# Nanobody designs against a Bathyarchaeota Gins51 C-terminal domain-containing protein

Target, from unclassified Candidatus Bathyarchaeota: MYDELYKAWVKEKERVDLQPLPRDFYSKLAAYMKRIEEESRMLDKRTVKGRAMLKEEENAKRLIEDLARTRLEKIIHAVMEEEVISTTILSDEEASLYENLTSEIESYRSLVKKVLRGQKPEGGRRTSRKGMIVVRILKDVPAIIGADMKTYGPFKPEDVAALPQENARLLIKQGVATEIETV

Starting nanobody (both chains numbered sequentially): DVQLVESGGGLVNPGGSLRLSCAASGRTFSEDIYGWFRQAPGKEREFVVAISPSGRTNDAVSLEGRFTISRDNAKNTVYLQINSLRPEDTAVYYCASGLMIITGDDEEWGGEMYWGQGTLVTVSS

Backbone model:
């Protein structure tokens, strides 16, 4: 895992464009960091092997932080410049971040358009509901716009979808979806 | 219960503009999503644009931003500004509200929203 991390870091630092990462890259790194911390704890730190393991742990932490920071900067830049990023080059966590940033920047640009037209901006400081419920679709569901103003569907039986809590509960109540355990 | 009453339709020339209004009555205006749909003669009803309680919007990509929705919570009214009108925009325009907006063409699902009576917009050719 360390070699994979190092190679990803080198590519990302040497190139201007955002480099492809596996979808599960950060999940694998988390498991790796857990393992090296446990192994480091079991070793005598006065030995060569113990000191080498501590060094690997320290280096891995620095590489992860720098890699993540560098990629975040590239993602933000692409969103600000309205450049499209293929989700096939993003990890799962980064894909979610990218969608959220894009949505928020679009909302801000809409605010600016209203101001330029002399229109009163709508909305204000509010707490957003962040709950999503994962459901399995039981019947055909047409395309919908949910409580978060995003488009969902259309769905077919046996599709799995994450929906805003309000909308998922409505579909479950209608008997067209059922909640899936998430762990 | 929610009642929705559209107004502001009429005959306009190509390239003109119209502002449609949807007056809402009932207890749910401040919490509901509002949307505009239209139905041209002989065609299925189609989604135009929607607005959340906080003022976030979603519009049909095919309309190229010519349709702008807004809401005035103090007046319980939703507006649709239509610019650069084209003959193909001729339709009955409907206001709708609900906890979600059904944009797919499915008569069974249309009953999950409250609907107004519609207002006719005619663009001369």
């Amino acid at each position: 895992m360390y070699d994979e991390l190092y190679k990803a870091w080198v590519k990302e630092k040497e190139r201007v464009d955002l480099q492809p990462l596996p979808r599960d890259f950060y999940s694998k790194l988390a498991a790796y960091m857990k393992r090296i911390e446990e192994e480091s704890r079991m070793l005598d730190k006065r030995t060569v092997k113990g000191r080498a393991m501590l060094k690997e742990e320290e280096n891995a932490k620095r590489l992860i932080e720098d890699l993540a920071r560098t990629r975040l900067e590239k993602i933000i830049h692409a969103v600000m410049e309205e450049e499209v990023i293929s989700t096939t080059i993003l990890s799962d966590e980064e894909a979610s971040l990218y969608e959220n940033l894009t949505s928020e920047i679009e909302s801000y640009r809409s605010l600016v358009k209203k101001v330029l037209r002399g229109q009163k901006p709508e909305g204000g400081r509010r707490t957003s509901r962040k709950g999503m419920i994962v459901v399995r679709i039981l019947k055909d569901v047409p395309a919908i716009i949910g409580a978060d103003m995003k488009t969902y569907g259309p769905f077919k039986p046996e599709d799995v979808a994450a929906l805003p809590q309000e909308n998922a509960r409505l579909l479950i109540k209608q008997g067209v979806a059922t909640e899936i355990e998430t762990v | 219960d929610v009642q929705l009453v559209e107004s502001g339709g009429g005959l306009v020339n190509p390239g003109g503009s119209l502002r449609l209004s949807c007056a809402a009555s009932g207890r749910t205006f401040s919490e509901d999503i509002y949307g505009w749909f239209r139905q041209a003669p002989g065609k299925e009803r189609e989604f135009v644009v929607a607005i959340s309680p906080s003022g976030r919007t979603n519009d049909a990509v095919s309309l190229e931003g010519r349709f702008t929705i807004s809401r005035d919570n103090a007046k319980n009214t939703v507006y649709l500004q239509i610019n650069s009108l084209r003959p193909e925009d001729t339709a009955v325009y409907y206001c709708a509200s609900g906890l979600m907006i059904i944009t797919g063409d499915d008569e069974e699902w249309g009953g999950e929203m409250y609907w107004g009576q519609g207002t006719l917009v005619t663009v001369s050719s």

All structures and binding outcomes described here were computed, not measured.

## CDR2, CDR1 and the far end of CDR3

The first mutant had methionine in place of the binder's Ser52, and predicted affinity was far lower. The serine had rested against target Met149. No reliable binding pose emerged for the mutant, so crowding by the longer side chain was only a possible explanation.

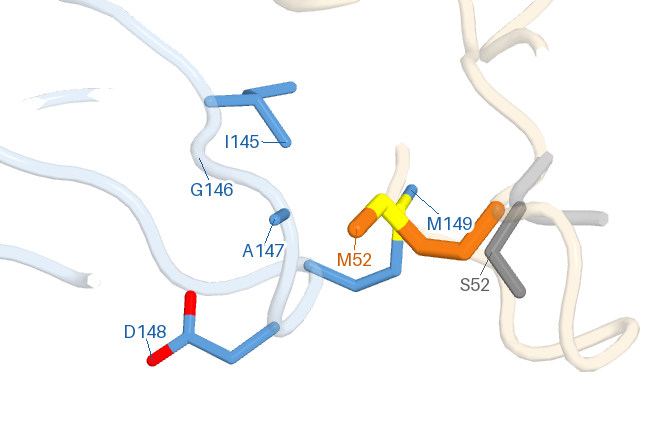
Methionine in place of Ser52, overlaid on the earlier pose near target Ile145 through Met149, with the old side chain gray, the new one orange and target residues blue. These views use one predicted model apiece and draw its polar contacts as dashes; the discussion ignores those that don't recur across predictions.

Arginine in place of Glu31, together with valine in place of Glu112, gave higher predicted affinity, and this mutant became the parent, the base for further edits. Position 31 had no lasting target contact either way. Glu112 had hydrogen-bonded to target Gln174, whereas valine only grazed Leu170 and Gln174. The pose shifted, and binder Asp106 loosened from target Pro142. These contacts did not explain the gain.

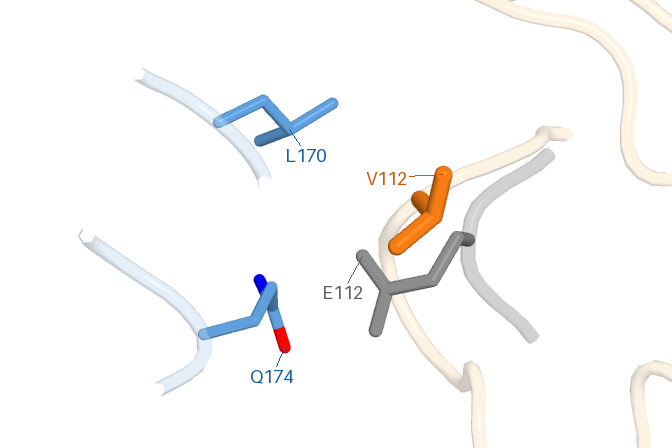
Valine in place of Glu112, with target Leu170 and Gln174.

With leucine in place of Trp109 and threonine in place of Val112, predicted affinity was higher again, and both edits were kept. Leucine retained the tryptophan's contacts with target Pro142, Leu171 and Val176, giving up Val141 and reaching Gln174. Threonine settled against target Leu170 and Gln174, which valine had only brushed. The pair may have fitted this partly polar helix surface more closely.

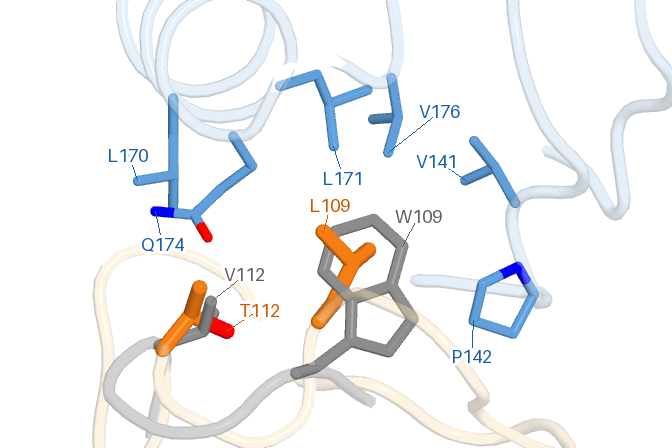
Leucine in place of Trp109 and threonine in place of Val112, with the old binder overlaid on the new pose, near target Pro142, Leu170, Leu171, Gln174 and Val176.

Lysine in place of Leu99 and serine in place of Asp106 produced a mutant with higher predicted affinity, which became the parent. Position 99 lost its backbone hydrogen bond to target Asn167, but the small, neutral serine lay against target Pro142 more fully than aspartate had. Binder Ile101 and Thr103 also gained packing with target Ile145 and Ala143, respectively. Closer seating along this stretch could have accounted for the gain, though neither edit was tested alone.

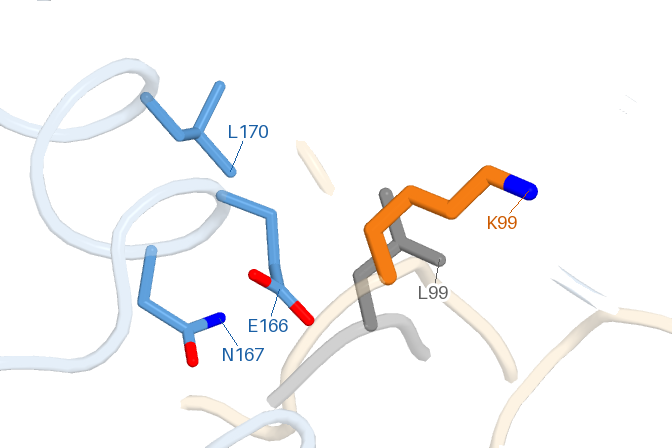
Lysine in place of Leu99, with target Glu166, Asn167 and Leu170.

## Around target Met149 and Pro142

Predicted affinity was lower with glutamate in place of Asn58 and methionine in place of Asp105. Asn58 had hydrogen-bonded to target Thr151 and the backbone of Met149; glutamate kept only the contact with Ile145. Position 105 skimmed target Pro142 before and after. Unlike an amide, a carboxylate cannot donate hydrogen bonds, which made the edit at 58 the likelier cause.

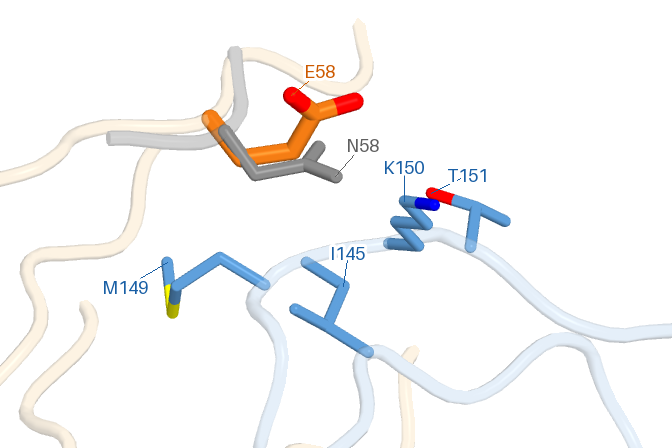
Glutamate in place of Asn58, with target Ile145, Met149, Lys150 and Thr151.

Phenylalanine in place of Ser52 left predicted affinity far lower. In this parent, the serine hydrogen-bonded to target Glu99 and touched Met149. The ring reached target Ile145 and Met149 but could not supply that bond. Binder Ile33 also lost Met149, and Asn58 lost its bond to target Thr151. As with methionine, bulk seemed to fit poorly here.

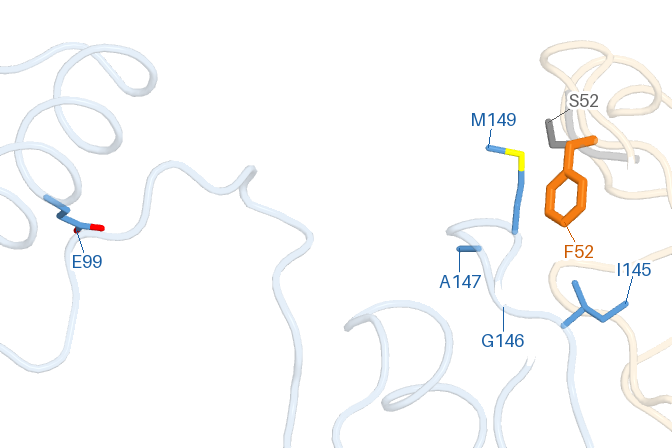
Phenylalanine in place of Ser52, with target Glu99, Ile145, Gly146, Ala147 and Met149.

A mutant with proline in place of Gly104 and arginine in place of Ser106 had far lower predicted affinity. Proline lost the glycine's light touch on target Pro142 and Ala143, and arginine left Pro142 to graze Lys139 and Asp140. Despite new contacts elsewhere, binder Thr103 lost both its hydrogen bonding and its packing with target Ala143. Proline restricts backbone shape and may have distorted the loop, although arginine could also have contributed.

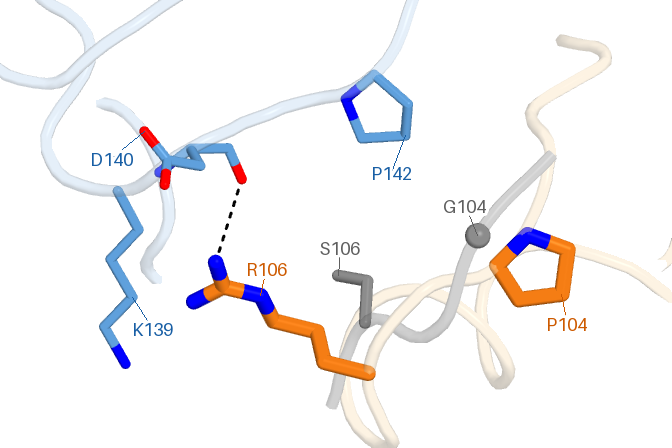
Proline in place of Gly104 and arginine in place of Ser106, with target Lys139, Asp140 and Pro142.

## The target's Glu99 helix and the CDR3 patch

Arginine in place of Ser54 left predicted affinity about the same, and the parent was retained. Serine had touched target Ala95 and hydrogen-bonded to Glu99. Arginine lay along target Tyr98 and Glu99 without that bond, apparently an even exchange.

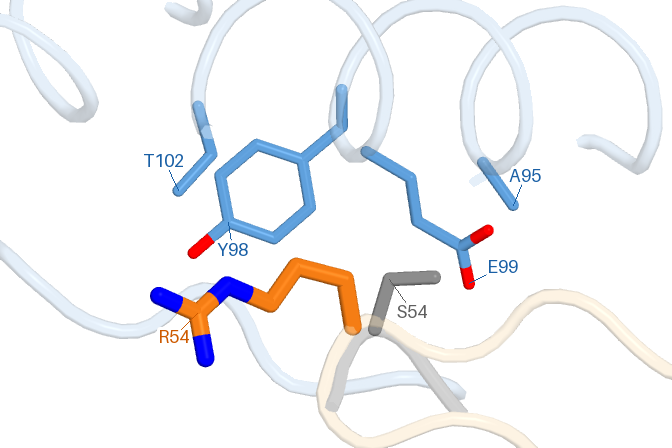
Arginine in place of Ser54, with target Ala95, Tyr98, Glu99 and Thr102.

The next mutant carried aspartate in place of Ser54 and tryptophan in place of Leu109, and its predicted affinity was lower. Aspartate made no lasting contact, plausibly because target Glu99 repelled it. Tryptophan again spanned target Val141, Pro142, Leu171 and Val176, but gave up Gln174. Nearby, binder Met100 traded target Asn167 for Ile144, while Ile102 and Thr103 lost some packing. Either edit could have been responsible.

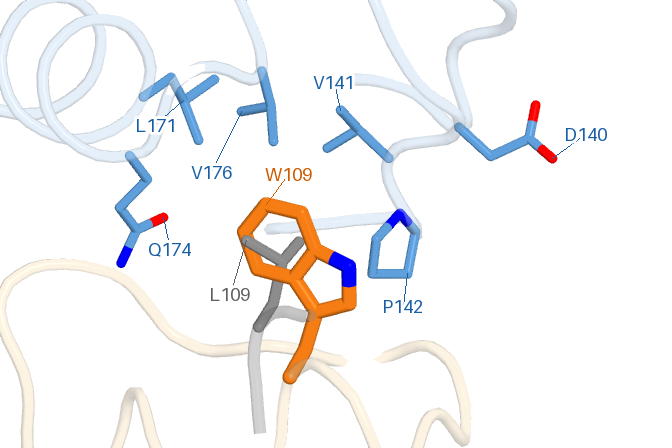
Tryptophan in place of Leu109, with the old binder overlaid on the new pose, near target Val141, Pro142, Leu171, Gln174 and Val176.

For phenylalanine in place of Ile101 combined with asparagine in place of Leu109, predicted affinity was far lower. Phenylalanine preserved both the backbone hydrogen bond and the packing with target Ile145. Asparagine, however, lost the leucine's hold on target Leu171 and Gln174, and binder Ile102, Glu108 and Thr112 also shed contacts. This suggested that a short polar side chain suited the hydrophobic patch poorly, without clearing the phenylalanine.

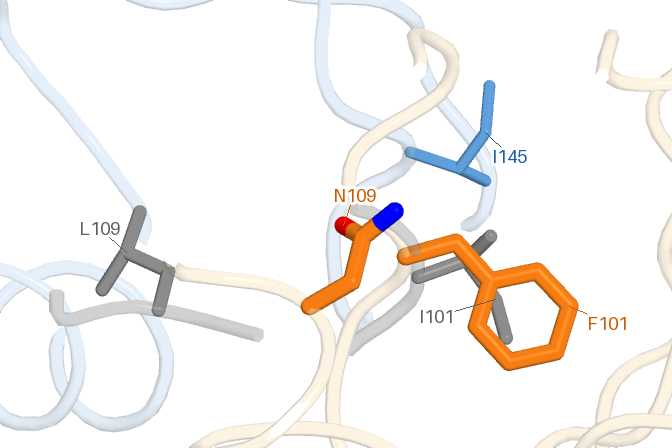
Phenylalanine in place of Ile101 and asparagine in place of Leu109, with the old binder overlaid on the new pose and target Ile145 shown.

Tyrosine in place of Gly104 and proline in place of Leu109 likewise gave far lower predicted affinity. The mutant could not be docked with any certainty, leaving no new contacts to interpret. Both edits could have reshaped CDR3, and proline also removed the leucine that had covered target Leu171.

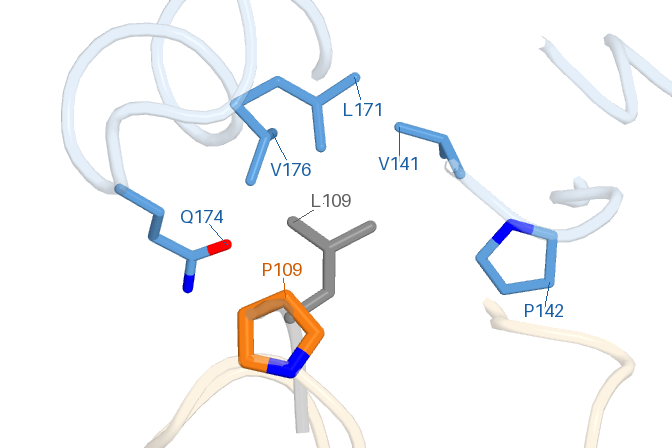
Proline in place of Leu109, with target Val141, Pro142, Leu171, Gln174 and Val176.

Predicted affinity hardly changed with tryptophan in place of Ser54 and methionine in place of Ile101, and neither was kept. Tryptophan exchanged the hydrogen bond to target Glu99 for contact with Tyr98 and Glu99, much as arginine had. Methionine maintained the backbone bond and packing with target Ile145, so a flexible hydrophobic side chain appeared acceptable there.

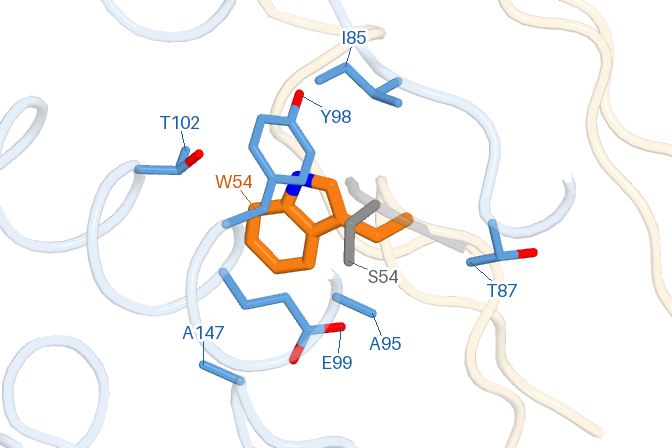
Tryptophan in place of Ser54, with nearby target residues including Ala95, Tyr98, Glu99 and Thr102.

## The target's Ala143–Ile145 stretch and the interface rim

Lysine in place of Gly104 made little difference to predicted affinity and was not adopted. It leaned on target Pro142, which glycine had only brushed. Glycine was therefore apparently not essential, and side-chain size alone was unlikely to explain the earlier results with proline and tyrosine.

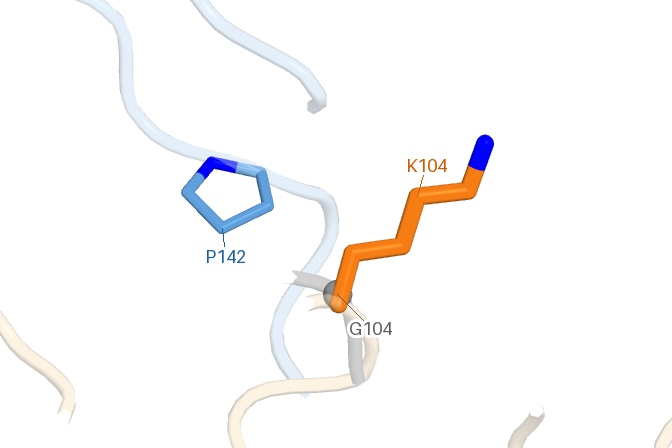
Lysine in place of Gly104, with target Pro142.

With leucine in place of Thr103, predicted affinity was higher, and this mutant became the parent. Leucine kept the backbone-to-backbone hydrogen bond with target Ala143, lost the threonine's side-chain bond, and extended the packing from Ala143 and Ile145 to Ile144. Binder Met100 gained contact with target Ile144, while Ile102 lost Pro142 and Ile144. Covering this hydrophobic stretch seemed to be worth more than the hydroxyl's bond.

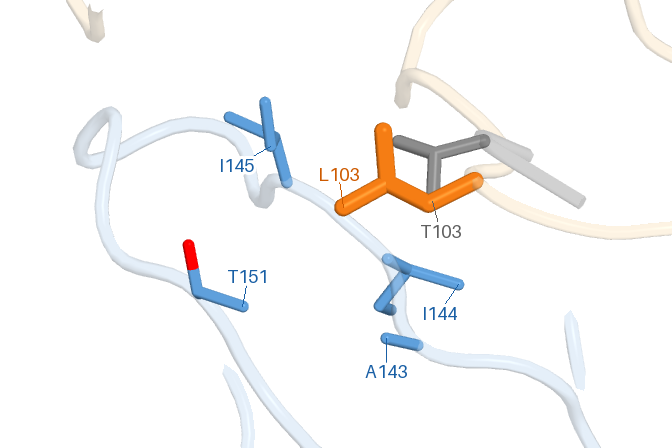
Leucine in place of Thr103, with target Ala143, Ile144, Ile145 and Thr151.

Alanine in place of Ser30 and histidine in place of Arg31 left predicted affinity essentially level, so the parent stayed. Arg31 had only skimmed target Glu82 and Glu106, and neither new residue engaged the target. This part of CDR1 appeared to contribute little directly.

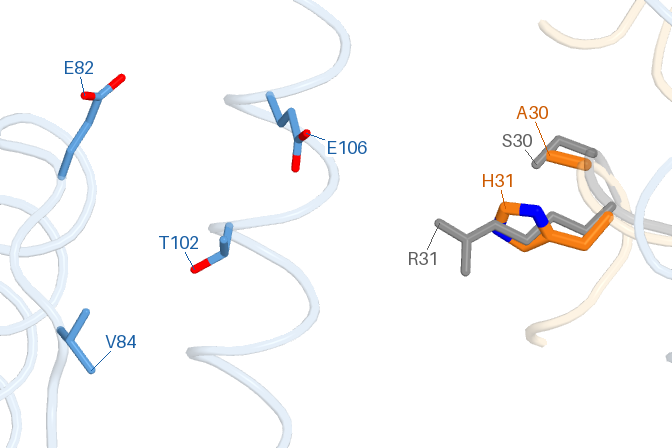
Alanine in place of Ser30 and histidine in place of Arg31, with target Glu82, Val84, Thr102 and Glu106.

Arginine in place of Ser54, tried on the current parent, again gave similar predicted affinity and was not kept. This time it formed no stable contact, suggesting that the serine's hydrogen bond to target Glu99 was dispensable.

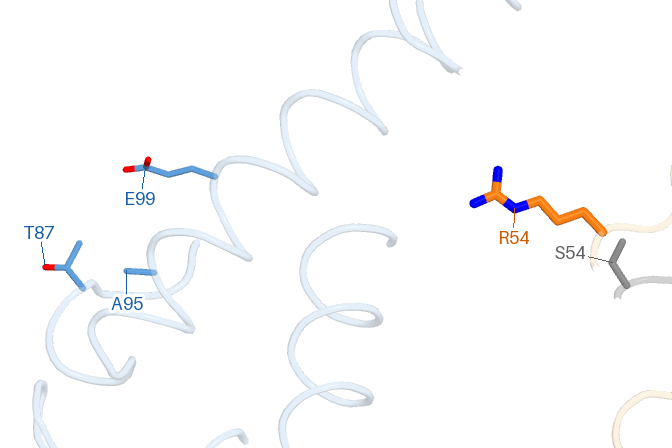
Arginine in place of Ser54, with target Thr87, Ala95 and Glu99.

When arginine in place of Ser54 was paired with lysine in place of Gly104, predicted affinity remained about the same, and the parent was retained. Arginine touched target Tyr98, Glu99 and Thr102 and formed a salt bridge with Glu106, while lysine met Pro142. Meanwhile, binder Ile101 lost packing with target Ile145, and Leu103 with Ile144. Gains at the rim may have been offset at the centre.

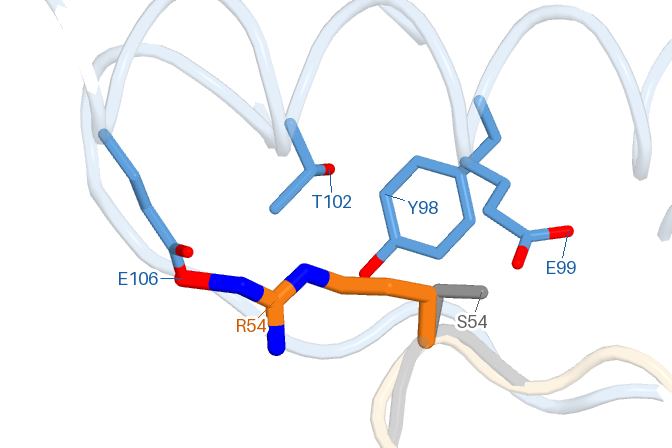
Arginine in place of Ser54, with the old binder overlaid on the new pose, near target Tyr98, Glu99, Thr102 and Glu106.

Asparagine in place of Leu103, along with tyrosine in place of Asp105, resulted in lower predicted affinity. Asparagine held the backbone bond and contact with target Ala143 but lost Ile144 and Ile145. Tyrosine, like aspartate, only grazed target Pro142. The loss of hydrophobic cover at 103 was the more probable cause, consistent with leucine's advantage over threonine.

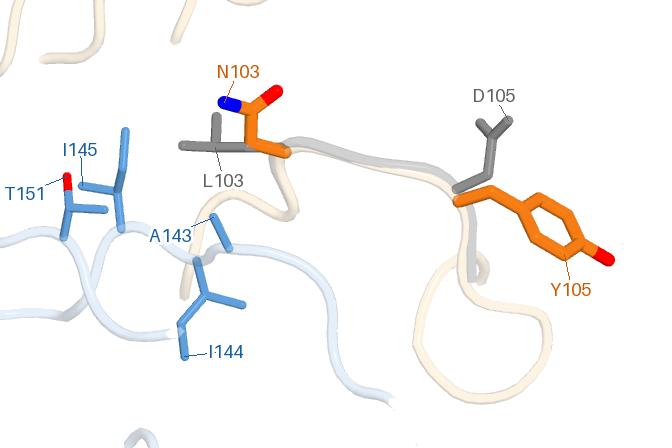
Asparagine in place of Leu103 and tyrosine in place of Asp105, with target Ala143, Ile144, Ile145 and Thr151.

## The whole interface

The best design carried Arg31, Lys99, Leu103, Ser106, Leu109 and Thr112. Its predicted affinity was far higher than the starting nanobody's, and its interface was modelled with confidence.

Final sequence: DVQLVESGGGLVNPGGSLRLSCAASGRTFSRDIYGWFRQAPGKEREFVVAISPSGRTNDAVSLEGRFTISRDNAKNTVYLQINSLRPEDTAVYYCASGKMIILGDSEELGGTMYWGQGTLVTVSS

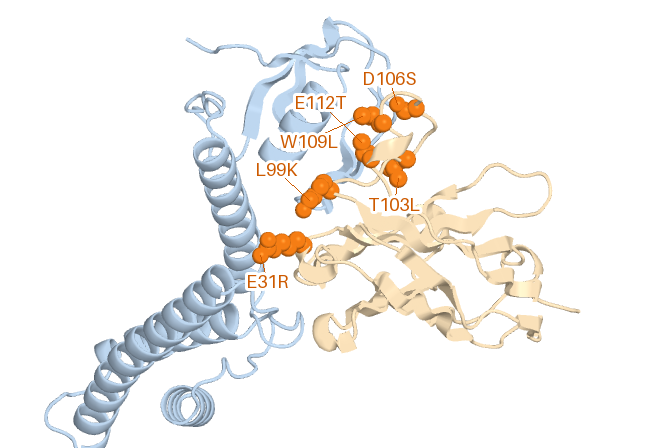
The final complex, with the target pale blue, the binder pale orange and side chains that differ from the start as orange spheres.

The predictions favored a CDR3 whose backbone paired with target Ala143 and Ile145 through positions 103 and 101, with hydrophobic side chains at both. Leucine at 103 was the only gain traced to a single edit. Binder Met100, never varied, bridged target Ile144 and the helix bearing Leu170 and Leu171. Leucine at 109 and threonine at 112 suited that helix, and serine at 106 suited target Pro142, though each arrived with another edit.

In CDR2, the predictions favored a small serine at 52 beside target Met149 and, less certainly, the hydrogen-bonding asparagine at 58. Positions 30, 31 and 54 were more permissive, and 104 accepted lysine, but extra rim contacts brought no clear benefit.

The clearest thing to avoid was a bulky hydrophobic residue at 52. On the evidence of paired edits, the predictions also disfavored proline at 104 or 109, asparagine at 103 or 109, and acidic residues at 54 or 58.